Predicted effects of sequential mutations in a nanobody against PRTRC system protein C

The target is PRTRC system protein C from Halieaceae; the sequence used may be one domain of it.

Target sequence: MAKQLQRVFVAGRLRIEDEHPRLDAEAAWKRMSSRYPHLRRAIVHDGTVRGGVLEIPLETPPAKTNG

The binder is a nanobody of 125 residues, numbered sequentially along the chain rather than by an antibody scheme.

Starting binder sequence: QVQLVESGGGLVQAGGSLRLACIASGRNIGDLDVAWFRQAPGKEREFVAAIKLIHGSKYYGESVKGRFTISRDNAKNTVYLQMNRLKPEDTAVYFCAARRANDLIGVEPKYFDFWGQGTQVTVSS

The predicted pose of the binder on its target:
Amino acid sequence: MAKQLQRVFVAGRLRIEDEHPRLDAEAAWKRMSSRYPHLRRAIVHDGTVRGGVLEIPLETPPAKTNG
Amino acid sequence: QVQLVESGGGLVQAGGSLRLACIASGRNIGDLDVAWFRQAPGKEREFVAAIKLIHGSKYYGESVKGRFTISRDNAKNTVYLQMNRLKPEDTAVYFCAARRANDLIGVEPKYFDFWGQGTQVTVSS
């Protein structure tokens, strides 16, 4: 029986299970990001299907200097 | 009533590159999620890459991540698969597949309604 791939957001060693599987990854992360303040502004990258799981990398943008 | 035609396949040496094109007709690719699959002789059809309509989300099979890039040109009603650093194990018939855009992330062939005839890619050592 086929099913929706599990989607997981990945930031370094942190793996966060998706809570909004019907949204695209960026929209899903936006809904979840309030609980992860250090990743709130993370860049959502292209995914990789690995072991039956869709892994979505999150990248913390560079710190602002002035601006 | 979507027709998909692949092109760009051929014979290439290991380490080389090819670009496949999937040209759609009968419907604007702006309404479609599009994926590439491949099938080597005696093997099951394998997911290669997909591009979803909303925000152009892209995802790849583990064996091709970092070497293949999927992209879309709505003006030409075409989806491309750029294949770099090709290996003999990439040898297969490559199929373009599509479905009406939706919110599912399924990568199995049964989730795709429209299929091209396939294009042969052969990578020699």
């Amino acid at each position: 029986m086929a099913k929706q791939l599990q989607r997981v957001f990945v930031a370094g060693r942190l793996r966060i299970e998706d809570e909004h599987p019907r949204l695209d990854a960026e929209a899903a992360w936006k809904r979840m990001s309030s609980r992860y303040p250090h990743l709130r502004r993370a860049i959502v990258h292209d995914g990789t299907v690995r072991g039956g799981v869709l892994e979505i990398p999150l990248e913390t943008p560079p710190a602002k200097t002035n601006g | 009533q979507v027709q998909l035609v692949e092109s760009g396949g051929g014979l290439v040496q290991a380490g080389g590159s090819l670009r496949l094109a999937c040209i759609a007709s009968g419907r604007n690719i702006g309404d479609l999620d599009v994926a590439w699959f491949r099938q080597a002789p005696g093997k099951e059809r394998e997911f290669v890459a997909a591009i979803k309509l909303i925000h152009g989300s892209k995802y790849y099979g583990e064996s091709v991540k970092g070497r293949f890039t999927i992209s879309r040109d709505n003006a030409k009603n075409t989806v491309y698969l750029q294949m770099n650093r090709l290996k003999p194990e990439d040898t297969a018939v490559y199929f373009c597949a599509a479905r009406r855009a939706n919110d599912l992330i399924g990568v199995e062939p049964k989730y795709f309604d429209f299929w091209g005839q396939g294009t042969q890619v052969t990578v020699s050592s």

Structures and binding effects alike are computed, the latter by scoring modelled interfaces, and nothing here is measured.

In the starting model, the binder lies against two neighbouring parts of the target: the strand from Gly47 to Arg50, and the basic N-terminal stretch around Lys3, Gln4, Leu5 and Arg7. CDR2 and the framework after it cover the strand. There Lys58 and Tyr60 form backbone hydrogen bonds with Gly47, Tyr60 and Glu62 do so with Val49, and the Tyr59 side chain rests on Leu54. CDR3 covers the N-terminal stretch. Its Asp103 forms a salt bridge with Arg22, Leu104 and Ile105 lie on Gln4, Val107 meets Leu5, and Tyr111 reaches Ala2 and Lys3. Each candidate below is compared with the parent, meaning the best design so far.

The first candidate combines two CDR3 mutations, histidine in place of Ile105 and valine in place of Lys110. In the parent, Ile105 contacts Gln4, Arg7 and Leu54 and its backbone hydrogen-bonds to Gln4, while Lys110 makes only slight contact with Met1 and Ala2. Regarding the target, the double mutant is predicted to be about as good a binder as the parent, which is kept. His105 now hydrogen-bonds to Arg7 and to the backbone of Pro21 and still touches Leu54; Val110 has no steady contact. The new polar contacts probably offset the hydrophobic ones given up.

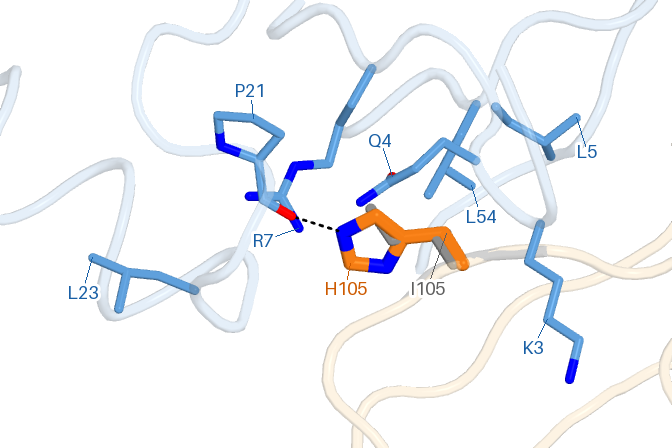
Close-up of histidine in place of Ile105, with the old side chain in gray, the new one in orange and target residues including Gln4, Arg7, Pro21 and Leu54 in blue. Each close-up shows one of several predicted models, with close polar atoms joined by dashes; the text goes by what most predictions agree on, which may be fewer bonds.

The next candidate places tyrosine in place of Asp103 and asparagine in place of Tyr111, both in CDR3. Asp103 pairs with the oppositely charged Arg22, and Tyr111 lies on Ala2 and hydrogen-bonds to the backbone of Lys3. Should the binder carry both mutations, its affinity for the target is predicted to rise, and the pair becomes the new parent. Tyr103 covers both Pro21 and Arg22, whereas Asn111 only grazes Ala2. A broad aromatic ring can suit a proline beside an arginine, which may compensate for the lost salt bridge, but the two mutations are not separated.

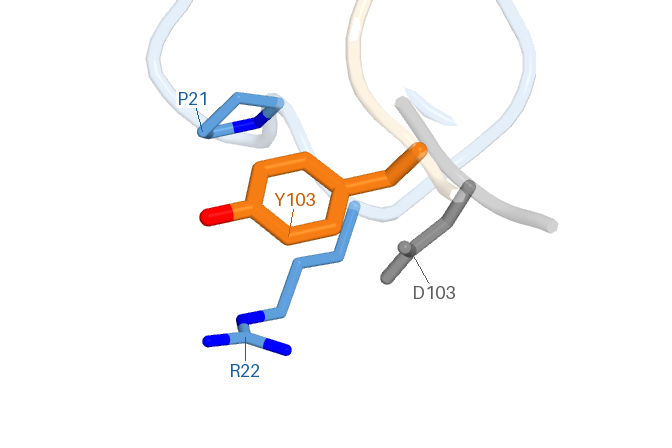
Close-up of tyrosine in place of Asp103, with target residues Pro21 and Arg22.

A single mutation follows: valine in place of Ile105. In the current parent, Ile105 sits on Leu5 and Leu54. The interaction made by the valine variant is predicted to lose strength against the parent, so isoleucine stays. Val105 keeps both hydrophobic neighbours and even gains a backbone hydrogen bond with Leu5, but Tyr59 loses its contact with Gly47. Valine is one carbon shorter than isoleucine, so it probably fills the space beside these leucines less completely.

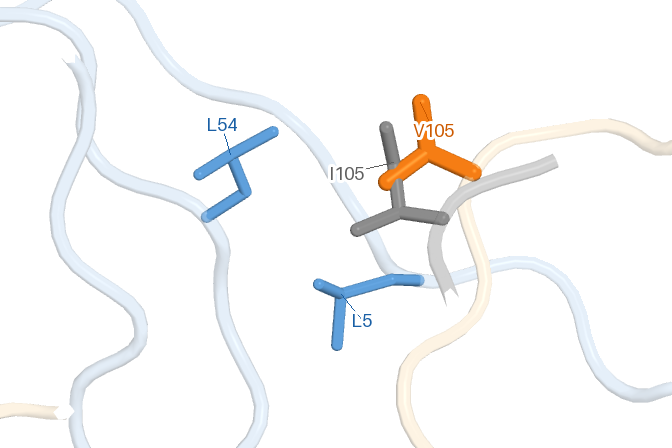
Close-up of valine in place of Ile105, with target residues Leu5 and Leu54.

Three mutations come together next: serine in place of Ile54 in CDR2, and lysine in place of Leu104 and tyrosine in place of Gly106 in CDR3. Of the three original residues, only Leu104 has a steady contact, with Gln4. Following this triple mutation, the binder–target complex is predicted to show improved binding, and all three are carried forward. Lys104 still lies along Gln4, Tyr106 adds contacts with Lys3 and Gln4, and Ile105 gains a backbone hydrogen bond with Leu5. Ser54 remains clear of the target. The added aromatic surface is a plausible source of the gain, though no variant isolates it.

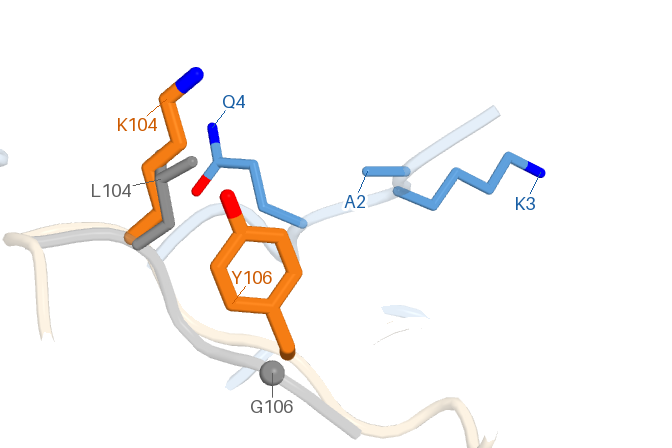
Close-up of lysine in place of Leu104 and tyrosine in place of Gly106, with target residues Ala2, Lys3 and Gln4.

Two leucines are then tried in CDR3, in place of Val107 and in place of Asn111. Val107 sits on Leu5, and Asn111 comes only lightly near Lys3. Carrying both leucines, the binder is predicted to attach to the target less firmly, and the parent stands. Yet the modelled contacts grow: Leu107 touches Val49 as well as Leu5, and Leu111 lies on Ala2. The contacts therefore do not explain the loss.

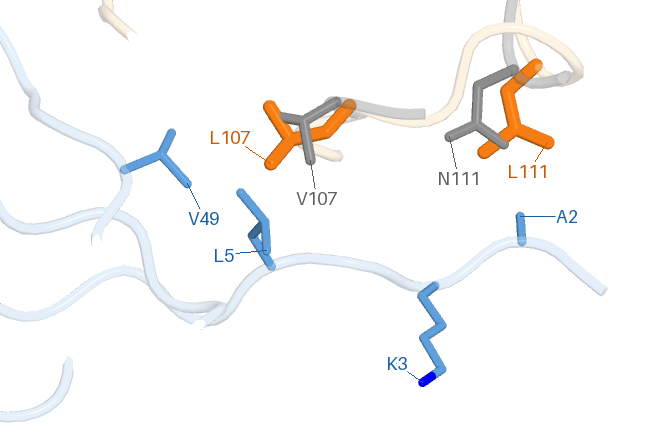
Close-up of leucine in place of Val107 and in place of Asn111, with target residues Ala2, Lys3, Leu5 and Val49.

The next candidate carries isoleucine in place of Ser57 and glycine in place of Tyr59, both in CDR2, with methionine in place of Val107. Ser57 merely brushes Asp24, Tyr59 covers Gly47 and Leu54, and Val107 meets Leu5. Measured against the parent, this set is predicted to underperform by a wide margin, and it is dropped. The model no longer places the binder reliably, so no new contacts can be read. Glycine removes the whole Tyr59 side chain, which is a likely contributor, but the three effects cannot be divided.

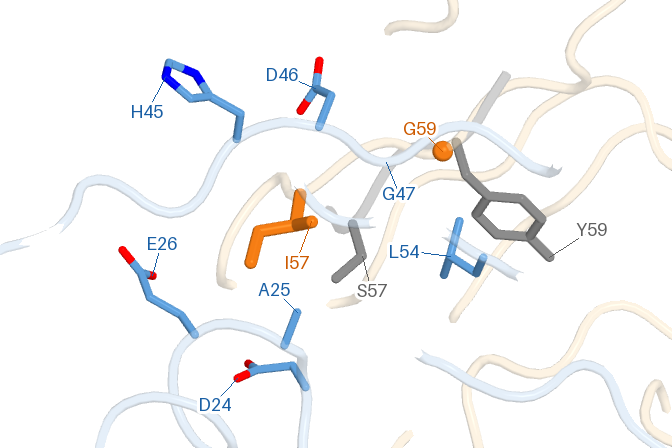
Close-up of glycine in place of Tyr59 and isoleucine in place of Ser57, with target residues including Asp24, Asp46, Gly47 and Leu54.

Position 57 is next changed alone, with tyrosine in place of Ser57, the residue that only brushes Asp24. Regarding the target, the tyrosine variant is predicted to be a worse binder than the parent, and serine remains. Tyr57 makes plenty of new contacts, lying on Ala25 and Asp46 and hydrogen-bonding to the backbone of His45 and Gly47. Meanwhile, Tyr106 in CDR3 loses Gln4. The bulky ring may gain local contact at the expense of the fit elsewhere.

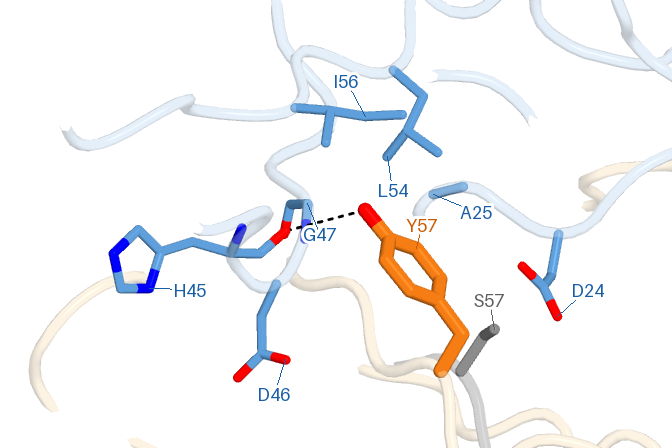
Close-up of tyrosine in place of Ser57, with target residues including Asp24, Ala25, His45, Asp46 and Gly47.

The following candidate has phenylalanine in place of Tyr59 and aspartate in place of Ile105. Tyr59 rests on Gly47 and Leu54; Ile105 lies between Leu5 and Leu54 and shares a backbone hydrogen bond with Leu5. Should the binder carry this pair, its affinity for the target is predicted to fall sharply, so neither mutation is kept. The modelled interface is too uncertain to yield contacts. A charged aspartate is poorly suited to a site lined by two leucines, which probably accounts for part of the loss.

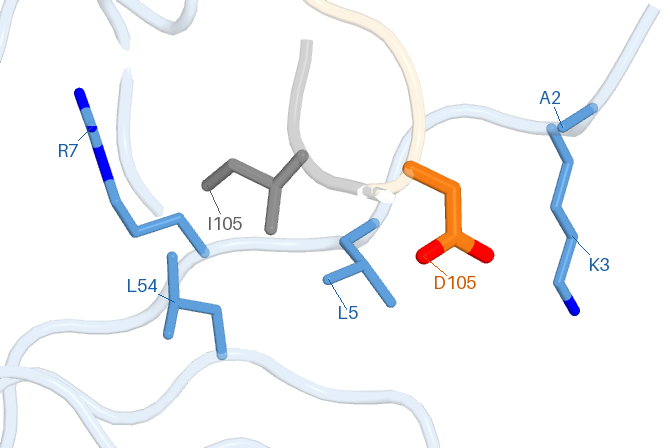
Close-up of aspartate in place of Ile105, with target residues including Leu5, Arg7 and Leu54.

Phenylalanine in place of Tyr59 returns with two CDR3 mutations, methionine in place of Tyr106 and proline in place of Asn111. Tyr59 covers Gly47 and Leu54, Tyr106 covers Lys3 and Gln4, and Asn111 is only lightly in contact with Lys3. The interaction made by this triple mutant is predicted to be far weaker than the parent's, and the parent is retained. Again the model settles on no dependable arrangement. Two tyrosines are lost and a rigid proline enters the loop, any of which could matter.

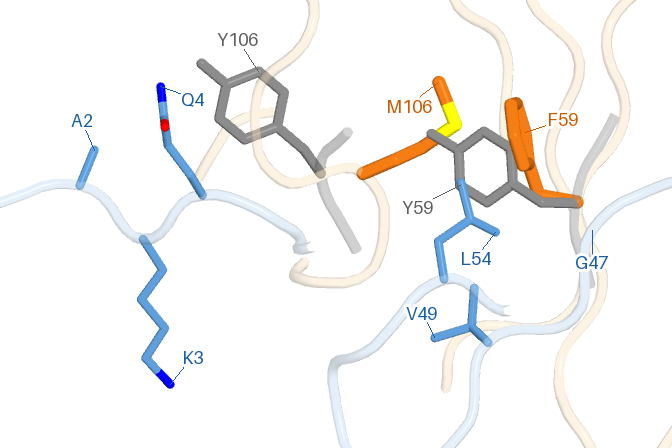
Close-up of phenylalanine in place of Tyr59 and methionine in place of Tyr106, with target residues including Lys3, Gln4, Gly47 and Leu54.

Another pair puts glycine in place of Tyr59 and glutamate in place of Lys110. Tyr59 has its usual place on Gly47 and Leu54, while Lys110 has no steady contact. Following these mutations, the binder–target complex is predicted to show severely impaired binding, and both are discarded. No trustworthy pose emerges. Since Lys110 contributes no contact, the loss of the Tyr59 side chain is the likelier cause, although the charge reversal at 110 is not tested alone.

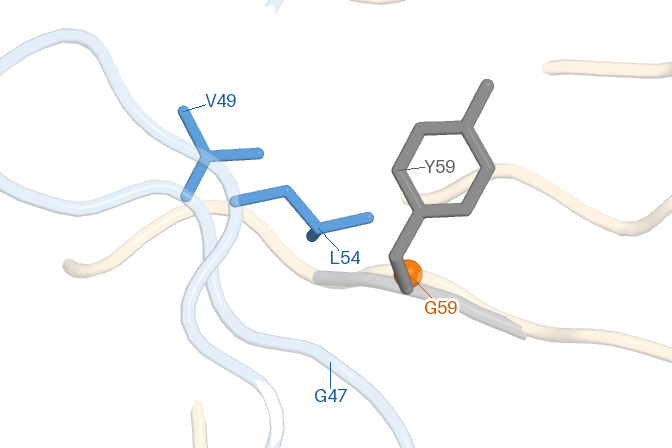
Close-up of glycine in place of Tyr59, laid onto the earlier design's pose, with target residues Gly47, Val49 and Leu54.

Attention moves to CDR1, with glycine in place of Asn28 and methionine in place of Val34. Neither original residue steadily touches the target. Carrying both mutations, the binder is predicted to attach to the target more firmly, and both enter the parent. The new residues make no steady contact either; the one gain is elsewhere, where Ile105 now also reaches Arg7. Any benefit must be indirect, perhaps through the shape of the binder itself, and the contacts do not settle how.

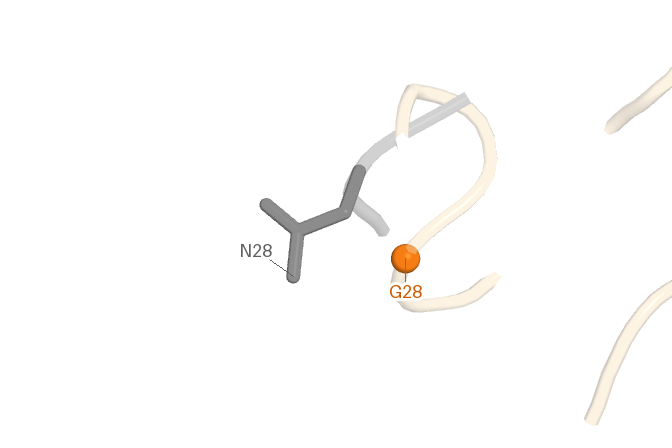
Close-up of glycine in place of Asn28, with no target residue close enough to be drawn.

A single CDR3 mutation follows, threonine in place of Asn102, a residue with no steady target contact. Measured against the parent, the threonine variant is predicted to come out ahead, and it is carried forward. Thr102 does not touch the target either, and Lys65 even loses its hydrogen bond to the backbone of Asp46. The contacts leave this gain unexplained.

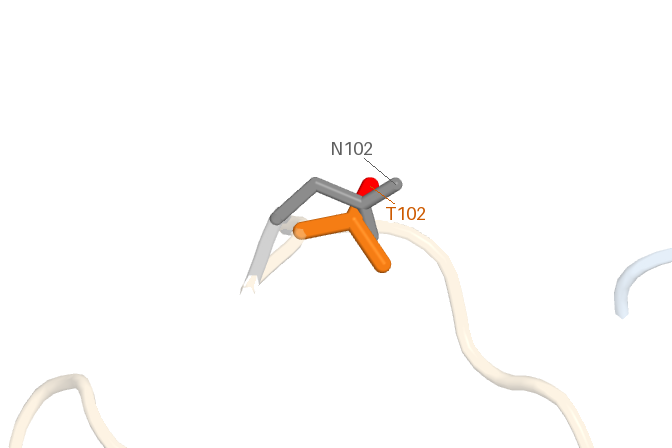
Close-up of threonine in place of Asn102, with no target residue close enough to be drawn.

Next come glutamate in place of Tyr59, leucine in place of Lys104 and glutamate in place of Asn111. Tyr59 covers Gly47 and Leu54, Lys104 lies along Gln4, and Asn111 lightly approaches Ala2 and Lys3. Regarding the target, this triple mutant is predicted to be a much worse binder than the parent, which stays unchanged. No reliable contacts can be assigned. Placing a negative charge where an aromatic ring met Leu54 is a probable weakness, but the other two mutations may share in the effect.

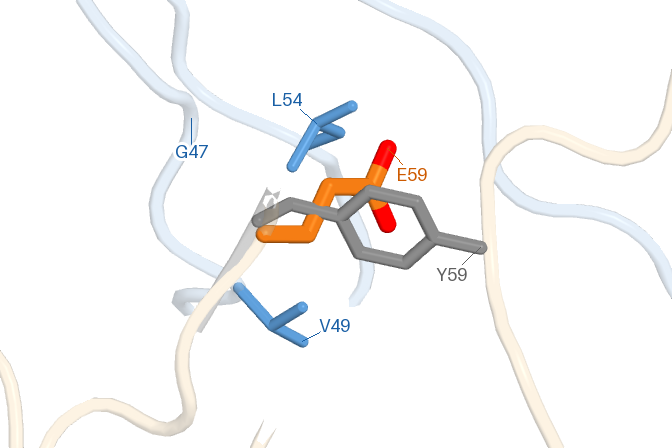
Close-up of glutamate in place of Tyr59, laid onto the earlier design's pose, with target residues Gly47, Val49 and Leu54.

A further pair tests leucine in place of Tyr59 and aspartate in place of Asn111. The parent residues are the same Tyr59 on Gly47 and Leu54, and Asn111 near Ala2 and Lys3. Should the binder carry both, its affinity for the target is predicted to fall, and neither is kept. Here the interface can still be read: Leu59 holds Leu54 but loses Gly47, and Asp111 lies on Ala2. Leucine is hydrophobic but lacks the reach of tyrosine, a likely part of the deficit.

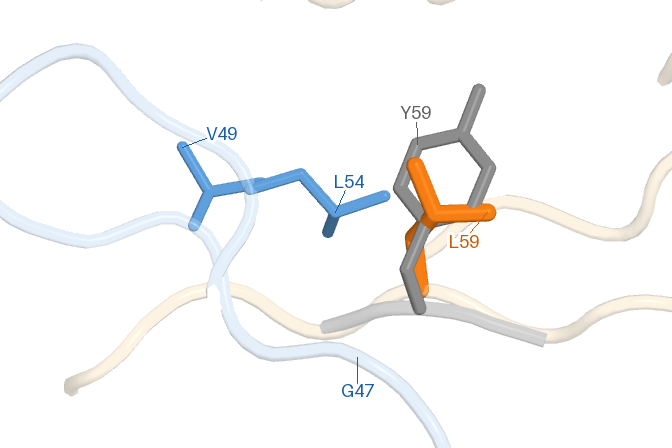
Close-up of leucine in place of Tyr59, with target residues Gly47, Val49 and Leu54.

Glycine in place of Tyr59 is then joined by glutamine in place of Val107. Tyr59 contacts Gly47 and Leu54, and Val107 contacts Leu5. The interaction made by this variant is predicted to lose a great deal of strength against the parent, which remains in place. The model offers no confident interface. The pair removes an aromatic side chain and puts a polar one against Leu5, so both changes plausibly cost hydrophobic contact.

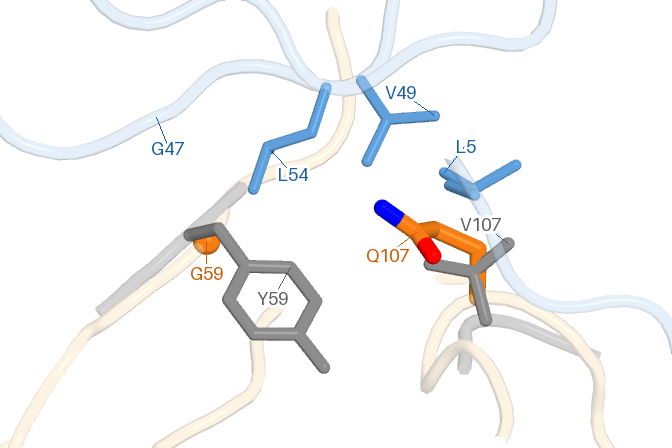
Close-up of glycine in place of Tyr59 and glutamine in place of Val107, laid onto the earlier design's pose, with target residues Leu5, Gly47, Val49 and Leu54.

The next candidate sets arginine in place of Ser57, serine in place of Tyr103 and histidine in place of Tyr106. Ser57 brushes Asp24, Tyr103 covers Pro21 and Arg22, and Tyr106 spans Ala2, Lys3 and Gln4. Following this triple mutation, the complex is predicted to show severely impaired binding, and the parent is kept. Arg57 does form salt bridges with Asp24 and Glu26, but Ser103 retains only a hydrogen bond to the backbone of Arg22, His106 has no steady contact, and Ile105 leaves Leu5. The losses across CDR3 probably outweigh the new charge pairing.

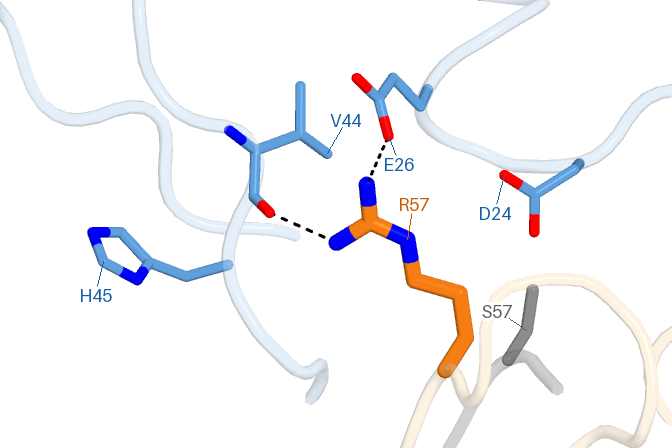
Close-up of arginine in place of Ser57, with target residues Asp24, Glu26, Val44 and His45.

Lysine in place of Tyr106 is then tried alone, replacing the ring that spans Ala2, Lys3 and Gln4. Carrying this lysine, the binder is predicted to attach to the target far less firmly, and tyrosine stays. Lys106 still lies along Lys3 and Gln4 but loses Ala2, and Ile105 loses Arg7. A positive charge beside the target's own Lys3 is likely to be unfavourable, and the aromatic surface is gone.

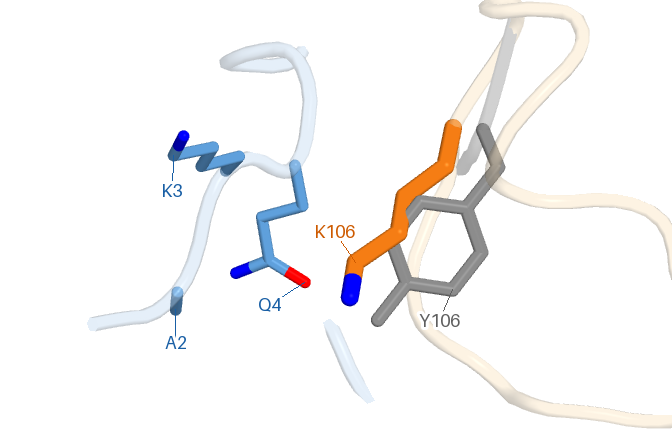
Close-up of lysine in place of Tyr106, with target residues Ala2, Lys3 and Gln4.

The best design overall is therefore the parent carrying threonine at position 102, together with Gly28, Met34, Ser54, Tyr103, Lys104, Tyr106 and Asn111. It is predicted to bind far better than the starting design.

Best binder sequence: QVQLVESGGGLVQAGGSLRLACIASGRGIGDLDMAWFRQAPGKEREFVAAIKLSHGSKYYGESVKGRFTISRDNAKNTVYLQMNRLKPEDTAVYFCAARRATYKIYVEPKNFDFWGQGTQVTVSS

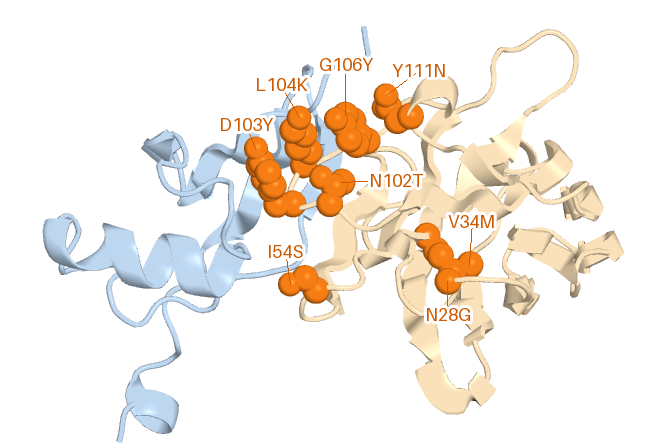
The whole complex, with the target in pale blue, the binder in pale orange and the side chains that differ from the start as orange spheres.

Taken together, the predictions favor a binder that covers both the target's Gly47–Arg50 strand and its basic N-terminal stretch. On the strand side, Lys58 and Tyr60 supply backbone hydrogen bonds, and Tyr59 belongs on Gly47 and Leu54. Phenylalanine, leucine, glycine and glutamate at 59 all appear in losing sets, though never alone. Position 57 favors a small serine: tyrosine loses by itself, and isoleucine and arginine lose in company, even though arginine finds acidic partners.

In CDR3, position 105 wants a hydrophobic side chain that fills the space by Leu5 and Leu54. Isoleucine is favored over valine, histidine roughly holds level when paired with another mutation, and aspartate appears only in a heavy loss. Position 106 favors tyrosine over Ala2, Lys3 and Gln4; lysine is clearly disfavored there, while methionine and histidine fail only in combinations. Tyrosine at 103 suits Pro21 and Arg22, and valine at 107 suits Leu5, but the evidence for both comes from combined mutations. The main things to avoid are added positive charge at 106 and, more tentatively, acidic or missing side chains where the binder meets Leu5 and Leu54. Extra contacts alone are no guarantee of a better prediction, and residues away from the interface, such as Thr102, can also matter.